# Varying a minibinder against the PKN2 REM-1 domain

The target is the REM-1 domain of serine/threonine-protein kinase N2 from Danio rerio.

Target sequence: DVTTSKPIISPLDLRIEELRHHYRIESAVADGAKNVMKLLGTGKVTEKKAHSEAQARLNESSQKLDLLKFSLEQRLSELPK

Starting binder: NSAFIRRDRQADALDAVNDVVDLHVLAVRAFKGDEKKVAKVARMLANGLEALLKDLQLFSDKEIEQTTEQAKELFYEKVANN

Structure prediction before any mutation:
């Protein structure tokens, strides 16, 4: 029970923090991919392969972020109020 | 076990640093031979990594500085080898 303030961290709290950690990391990767695509968009269209590679990584990160967000929301709903 | 979890979290973050470096190397392909734009990419890389590592609250300011500098060195090394 989180509200009764035991000194140890529950397995649920550990899982939530694990999900938050992965979410922060994947968000930074997604931001990197977005920044790279912005830089490539100011250049010639001839760098289409590099843009596609960055777009593919952003799509992958977006899917991971959606799953992480869903998992995080489920775990948070399991906390006592 | 708490120290083990922290080290594991730190390792995950350092793996992500490598991924972010690789993404920024892609941008360099568009700027072939343009040292000013390559330097801009390196600054973007460093700023983004610094922000991430601060947000994670797993690294000291000195560790963030060292990791960011090492990532920039790796970036330039990969640029030179392409």
């Amino acid at each position: 029970d989180v509200t009764t303030s035991k000194p140890i961290i529950s397995p649920l709290d550990l899982r939530i923090e694990e999900l938050r950690h992965h979410y922060r990391i994947e968000s930074a990767v997604a931001d990197g991919a977005k920044n790279v695509m912005k830089l490539l968009g100011t250049g010639k269209v001839t760098e289409k392969k590099a843009h596609s590679e960055a777009q593919a990584r952003l799509n992958e990160s977006s899917q991971k972020l959606d799953l992480l967000k869903f998992s995080l929301e489920q775990r948070l709903s399991e906390l006592p109020k | 076990n708490s120290a083990f979890i922290r080290r594991d979290r730190q390792a995950d973050a350092l793996d992500a640093v490598n991924d972010v470096v690789d993404l920024h190397v892609l941008a360099v392909r568009a700027f072939k031979g343009d040292e000013k734009k390559v330097a801009k990419v390196a600054r973007m890389l460093a700023n983004g990594l610094e922000a991430l590592l601060k947000d994670l609250q797993l690294f000291s300011d000195k560790e963030i500085e060292q990791t960011t500098e090492q990532a920039k060195e790796l970036f330039y090394e990969k640029v030179a080898n392409n």

Every structure and binding outcome here is computed, and none is measured.

## Design 1

Does D12E/M44V tend to improve or spoil predicted binding? It tends to improve it, and becomes the baseline. On the binder's first helix, Asp12 only grazes target His21, His22 and Ile25, whereas the longer Glu12 hydrogen-bonds to both histidines. On its second helix, Val44 keeps methionine's contact with target Asn35 but drops Leu39. Glutamate's reach may explain the gain, though neither change is tested alone.

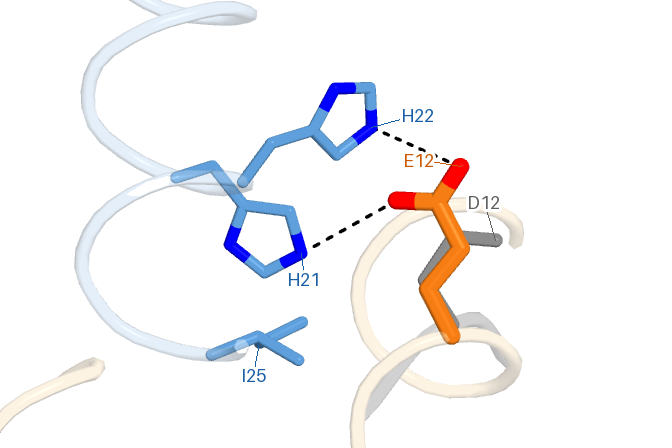
D12E beside target His21, His22 and Ile25, with the old side chain gray, the new one orange and target residues blue. Each close-up shows one of several predicted models, with close polar atoms joined by dashes; only those that persist from model to model count as bonds in the text.

## Design 2

Is the V20I variant predicted to be a stronger binder? Yes, slightly stronger, and it is carried forward. Binder Val20 rests against target Val29, and isoleucine's extra carbon also reaches Ala28, probably filling this nonpolar patch better. Binder Asp19 meanwhile loses its salt bridge to target Arg57.

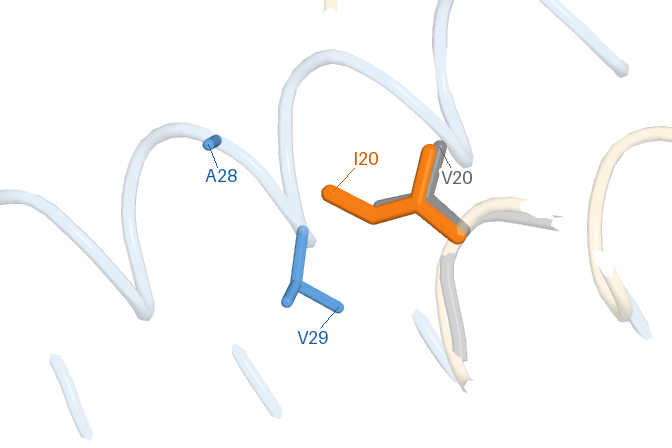
V20I with target Ala28 and Val29.

## Design 3

Does V41A/L52F strengthen the binder's modelled hold? No, it stays roughly where it was, and the baseline stands. On the second helix, shrinking Val41 nearly removes its contact with target Leu39, while Phe52 adds target Ile25 to leucine's contact with Ala28. Lost and gained packing may offset each other.

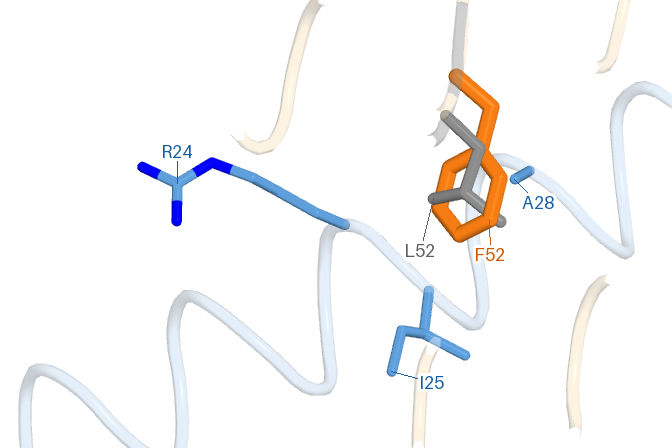
L52F with target Arg24, Ile25 and Ala28.

## Design 4

Would you expect D19E to help the binder engage? No, predicted engagement seems unaffected, so the baseline stays. Binder Asp19 scarcely reaches target Arg57, while the longer glutamate forms a salt bridge with it. Such pairs compete with water, which may limit the benefit.

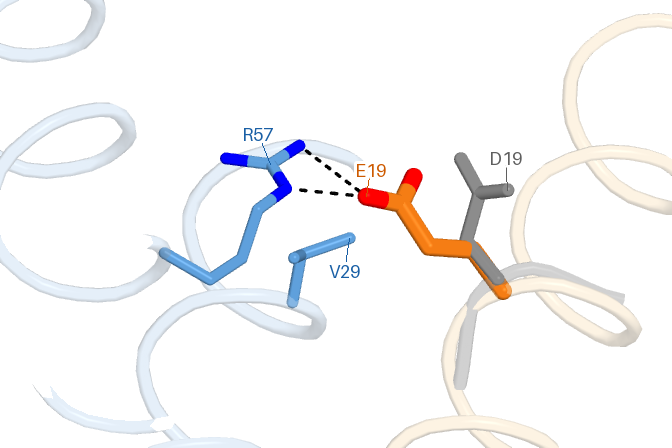
D19E with target Val29 and Arg57.

## Design 5

Is D8R/F31L a predicted upgrade? No, more of a sidegrade, and it is set aside. Binder Asp8 has no stable partner, but positively charged Arg8 pairs with target Glu18. At the other end of the first helix, Leu31 loses phenylalanine's contact with target Leu39, and binder Arg29 loses its bridge to target Glu53. These losses could mask a gain.

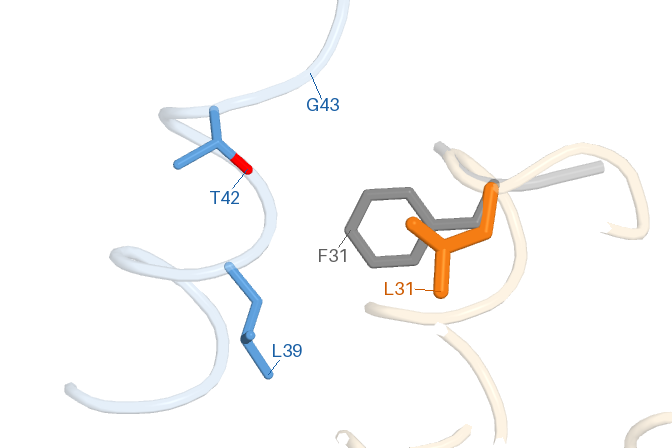
F31L with target Leu39, Thr42 and Gly43.

## Design 6

Does the D19Q variant lose predicted affinity? No, affinity is preserved in the model, and the baseline is unchanged. Neutral Gln19 hydrogen-bonds to target Arg57, which aspartate only brushes. Reaching this arginine again seems insufficient by itself.

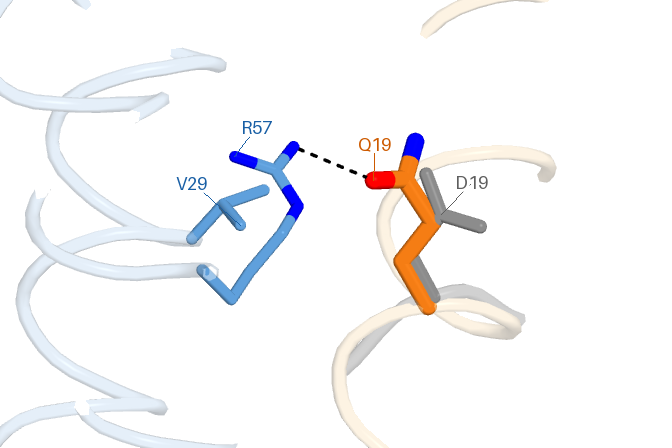
D19Q with target Val29 and Arg57.

## Design 7

Does R9A/V41A tend to improve or spoil computed binding? It tends to spoil it, and is dropped. Binder Ala9 keeps arginine's packing and backbone hydrogen bond with target His21 but no longer reaches Glu17. Binder Ala41 gives up most of valine's contact with target Leu39, and the bridge from binder Arg29 to target Glu53 disappears. Trimming both helices may remove too much contact, but neither change can be blamed alone.

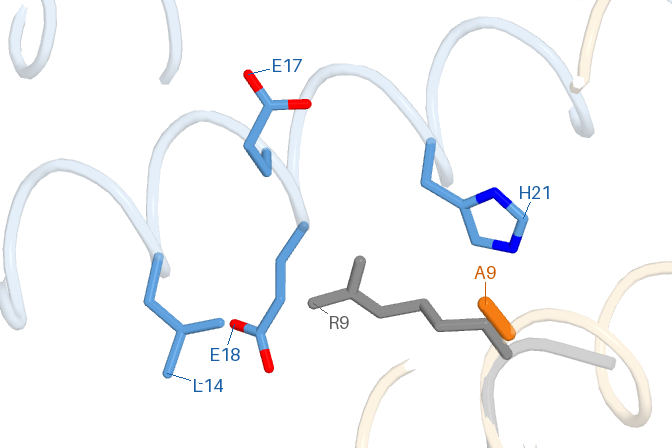
R9A with target Leu14, Glu17, Glu18 and His21.

## Design 8

Is the D8R/D19E variant expected to bind more strongly? Yes, slightly, making it the new baseline. Where the aspartates make little or no contact, binder Arg8 forms a salt bridge with target Glu18, and binder Glu19 with target Arg57. Binder Arg9 also pairs with target Glu17 and Glu18, while losing its backbone bond to His21. Neither change brings a gain in its earlier setting, so small benefits from matching charges may be adding up.

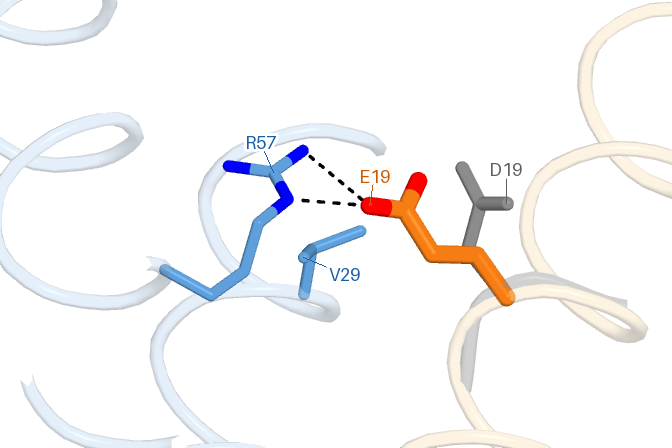
D19E with target Val29 and Arg57.

## Design 9

Does V28G strengthen the binder's predicted hold? Yes, slightly, and it joins the baseline. Neither valine nor glycine at this first-helix position touches the target consistently, so direct contacts do not explain the result. Nearby, binder Ala27 shifts from target Leu39 to Leu40, binder His24 gains target Gly32, and binder Arg29 releases target Glu47 and Glu53. The helix may settle a little differently.

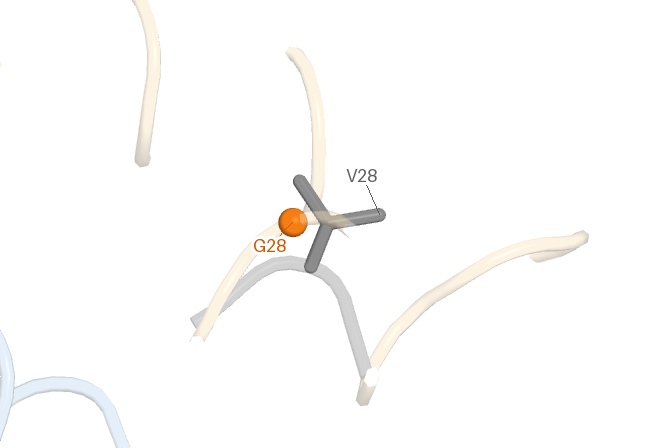
V28G, with no target residue close enough to be drawn.

## Design 10

Would you expect H24F to help engagement? No, it seems unaffected in the model, and His24 stays. Both rings lie against target Gly32 and Val36, and phenylalanine also reaches Leu39. This nonpolar patch appears to accept either binder residue.

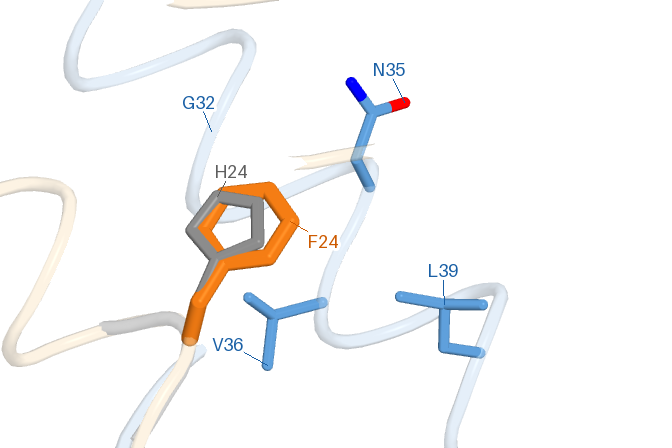
H24F with target Gly32, Asn35, Val36 and Leu39.

## Design 11

Is A30L a computed upgrade? No, a sidegrade, so Ala30 remains. Late in the binder's first helix, alanine and leucine both touch target Glu47. A larger hydrocarbon probably has little to offer this charged neighbor.

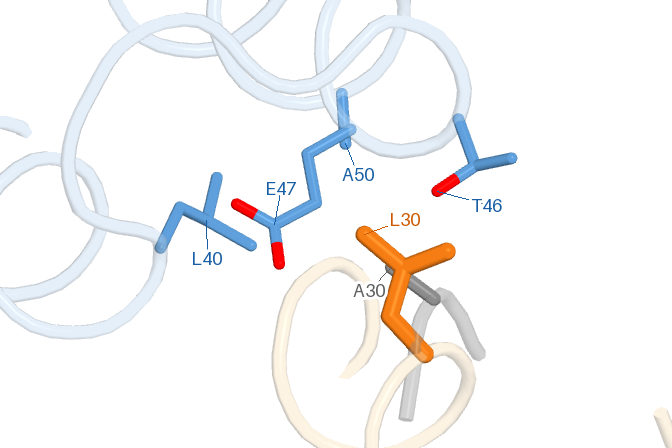
A30L with target Leu40, Thr46, Glu47 and Ala50.

## Design 12

Does the I20F/V41F variant lose affinity? Yes, predicted affinity falls, and both changes are discarded. Binder Phe20 keeps target Val29 but trades isoleucine's Ala28 contact for Gly32, while binder Phe41 meets target Leu39 as valine does. Binder Arg9 loses its bridge to target Glu17, and binder Glu12 its hydrogen bond to target His21. One or both rings may be too bulky for a close fit.

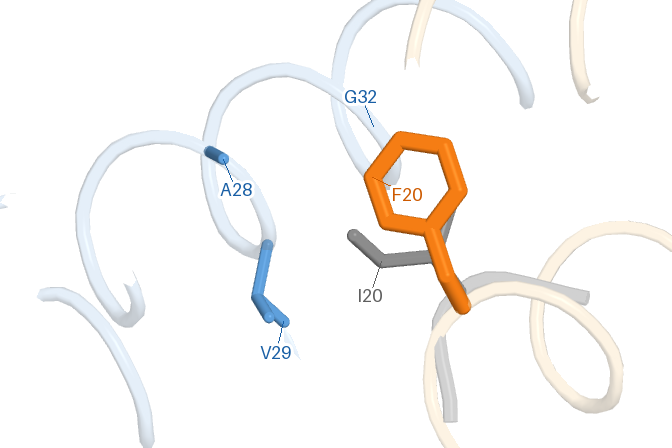
I20F with target Ala28, Val29 and Gly32.

## Design 13

Does R9L tend to improve or spoil modelled binding? It seems to do neither, and Arg9 stays. Leucine cannot form arginine's salt bridge with target Glu17, but keeps the packing and backbone hydrogen bond with His21. That bridge appears dispensable here.

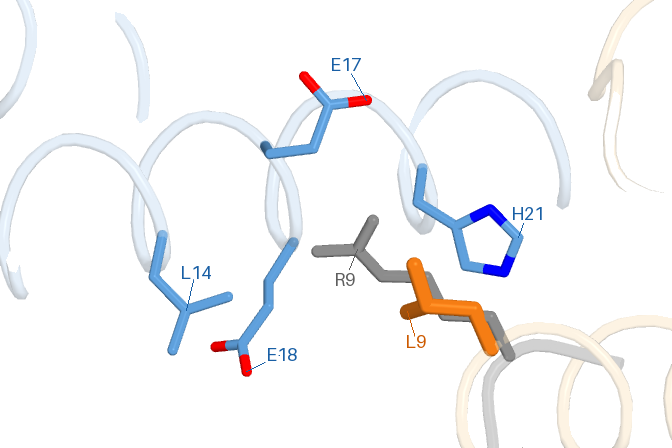
R9L with target Leu14, Glu17, Glu18 and His21.

## Design 14

Is the R9A variant a stronger binder? No, it is predicted to bind about as well, and is not kept. Of arginine's contacts with target Glu17 and His21, Ala9 retains only packing against His21. Binder Ser2 and Ile5 pick up target Glu17, perhaps compensating. The loss in design 7 may therefore depend on V41A or on that earlier baseline.

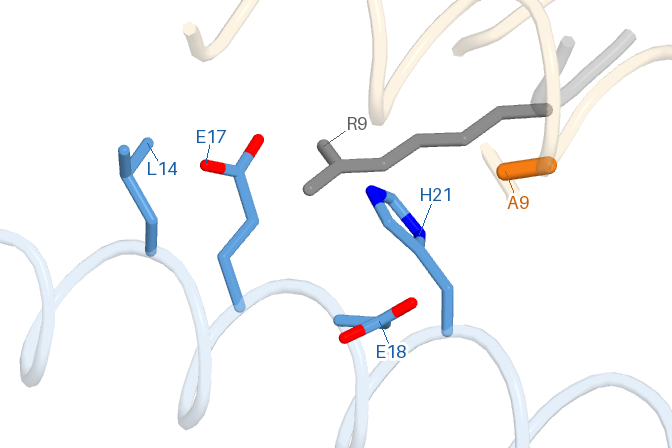
R9A with target Leu14, Glu17, Glu18 and His21.

## Design 15

Does E12D/F31L strengthen the binder's hold? No, predicted binding stays roughly level, and the baseline stands. The shorter Asp12 loses the hydrogen bonds to target His21 and His22. Binder Leu31 keeps target Leu40 and Glu47 but loses Leu39. New contacts from binder Ala30 to target Thr46, including a backbone hydrogen bond, may compensate. The result cautions against crediting Glu12 alone for design 1.

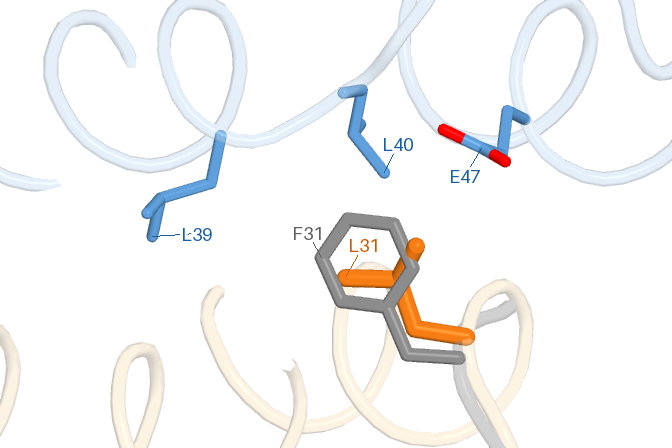
F31L with target Leu39, Leu40 and Glu47.

## Design 16

Would you expect V41A/L52F to help the current baseline engage? No, predicted engagement again seems unaffected, and the pair is left out. As in design 3, binder Ala41 nearly loses target Leu39, while binder Phe52 covers target Ile25 as well as Ala28. Binder Asp55 also loses its salt bridge to target Arg24.

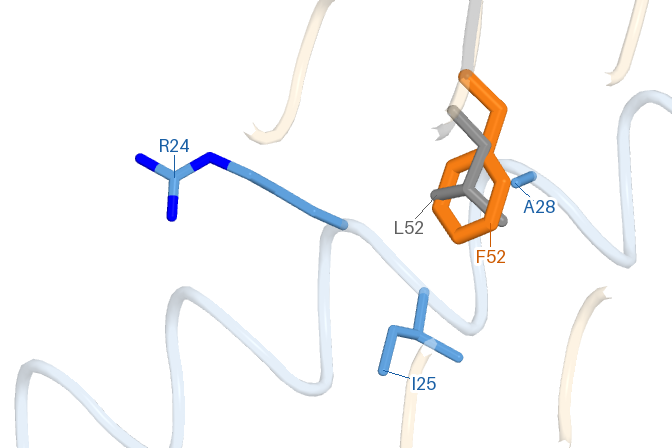
L52F with target Arg24, Ile25 and Ala28.

## What the predictions favor

The best overall is design 9, carrying D8R/D12E/D19E/V20I/V28G/M44V. It is predicted to bind far better than the start, and its interface is modelled with confidence.

Final binder: NSAFIRRRRQAEALDAVNEIVDLHVLAGRAFKGDEKKVAKVARVLANGLEALLKDLQLFSDKEIEQTTEQAKELFYEKVANN

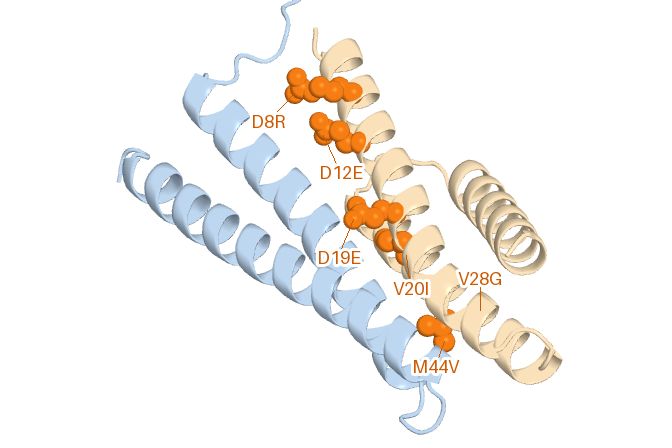
The final complex, with the target pale blue, the binder pale orange and side chains that differ from the start as orange spheres.

The predictions favor a largely nonpolar center. On the binder's first helix, Ile20 covers target Ala28 and Val29, Leu23 meets target Ala33 and Arg57, and a ring at position 24 lies over target Gly32 and Val36. Binder Phe31, Lys40, Val41 and Val44 gather around target Leu39, while binder Leu52 adds packing against target Ala28.

Around that center, they favor complementary polar side chains with enough reach: binder Glu12 for target His21 and His22, binder Glu19 for target Arg57, and arginines near target Glu17 and Glu18. The gains come only in combinations, and binder Arg8 is not among the final steady contacts. Binder Asp55 pairs with target Arg24 but is never varied. Away from direct contact, glycine is slightly preferred to valine at binder position 28.

The combinations to avoid are phenylalanines at both binder positions 20 and 41 and, at least on the baseline tested, alanines at both 9 and 41. Extra bulk at 24 or 30 is tolerated but brings no predicted gain.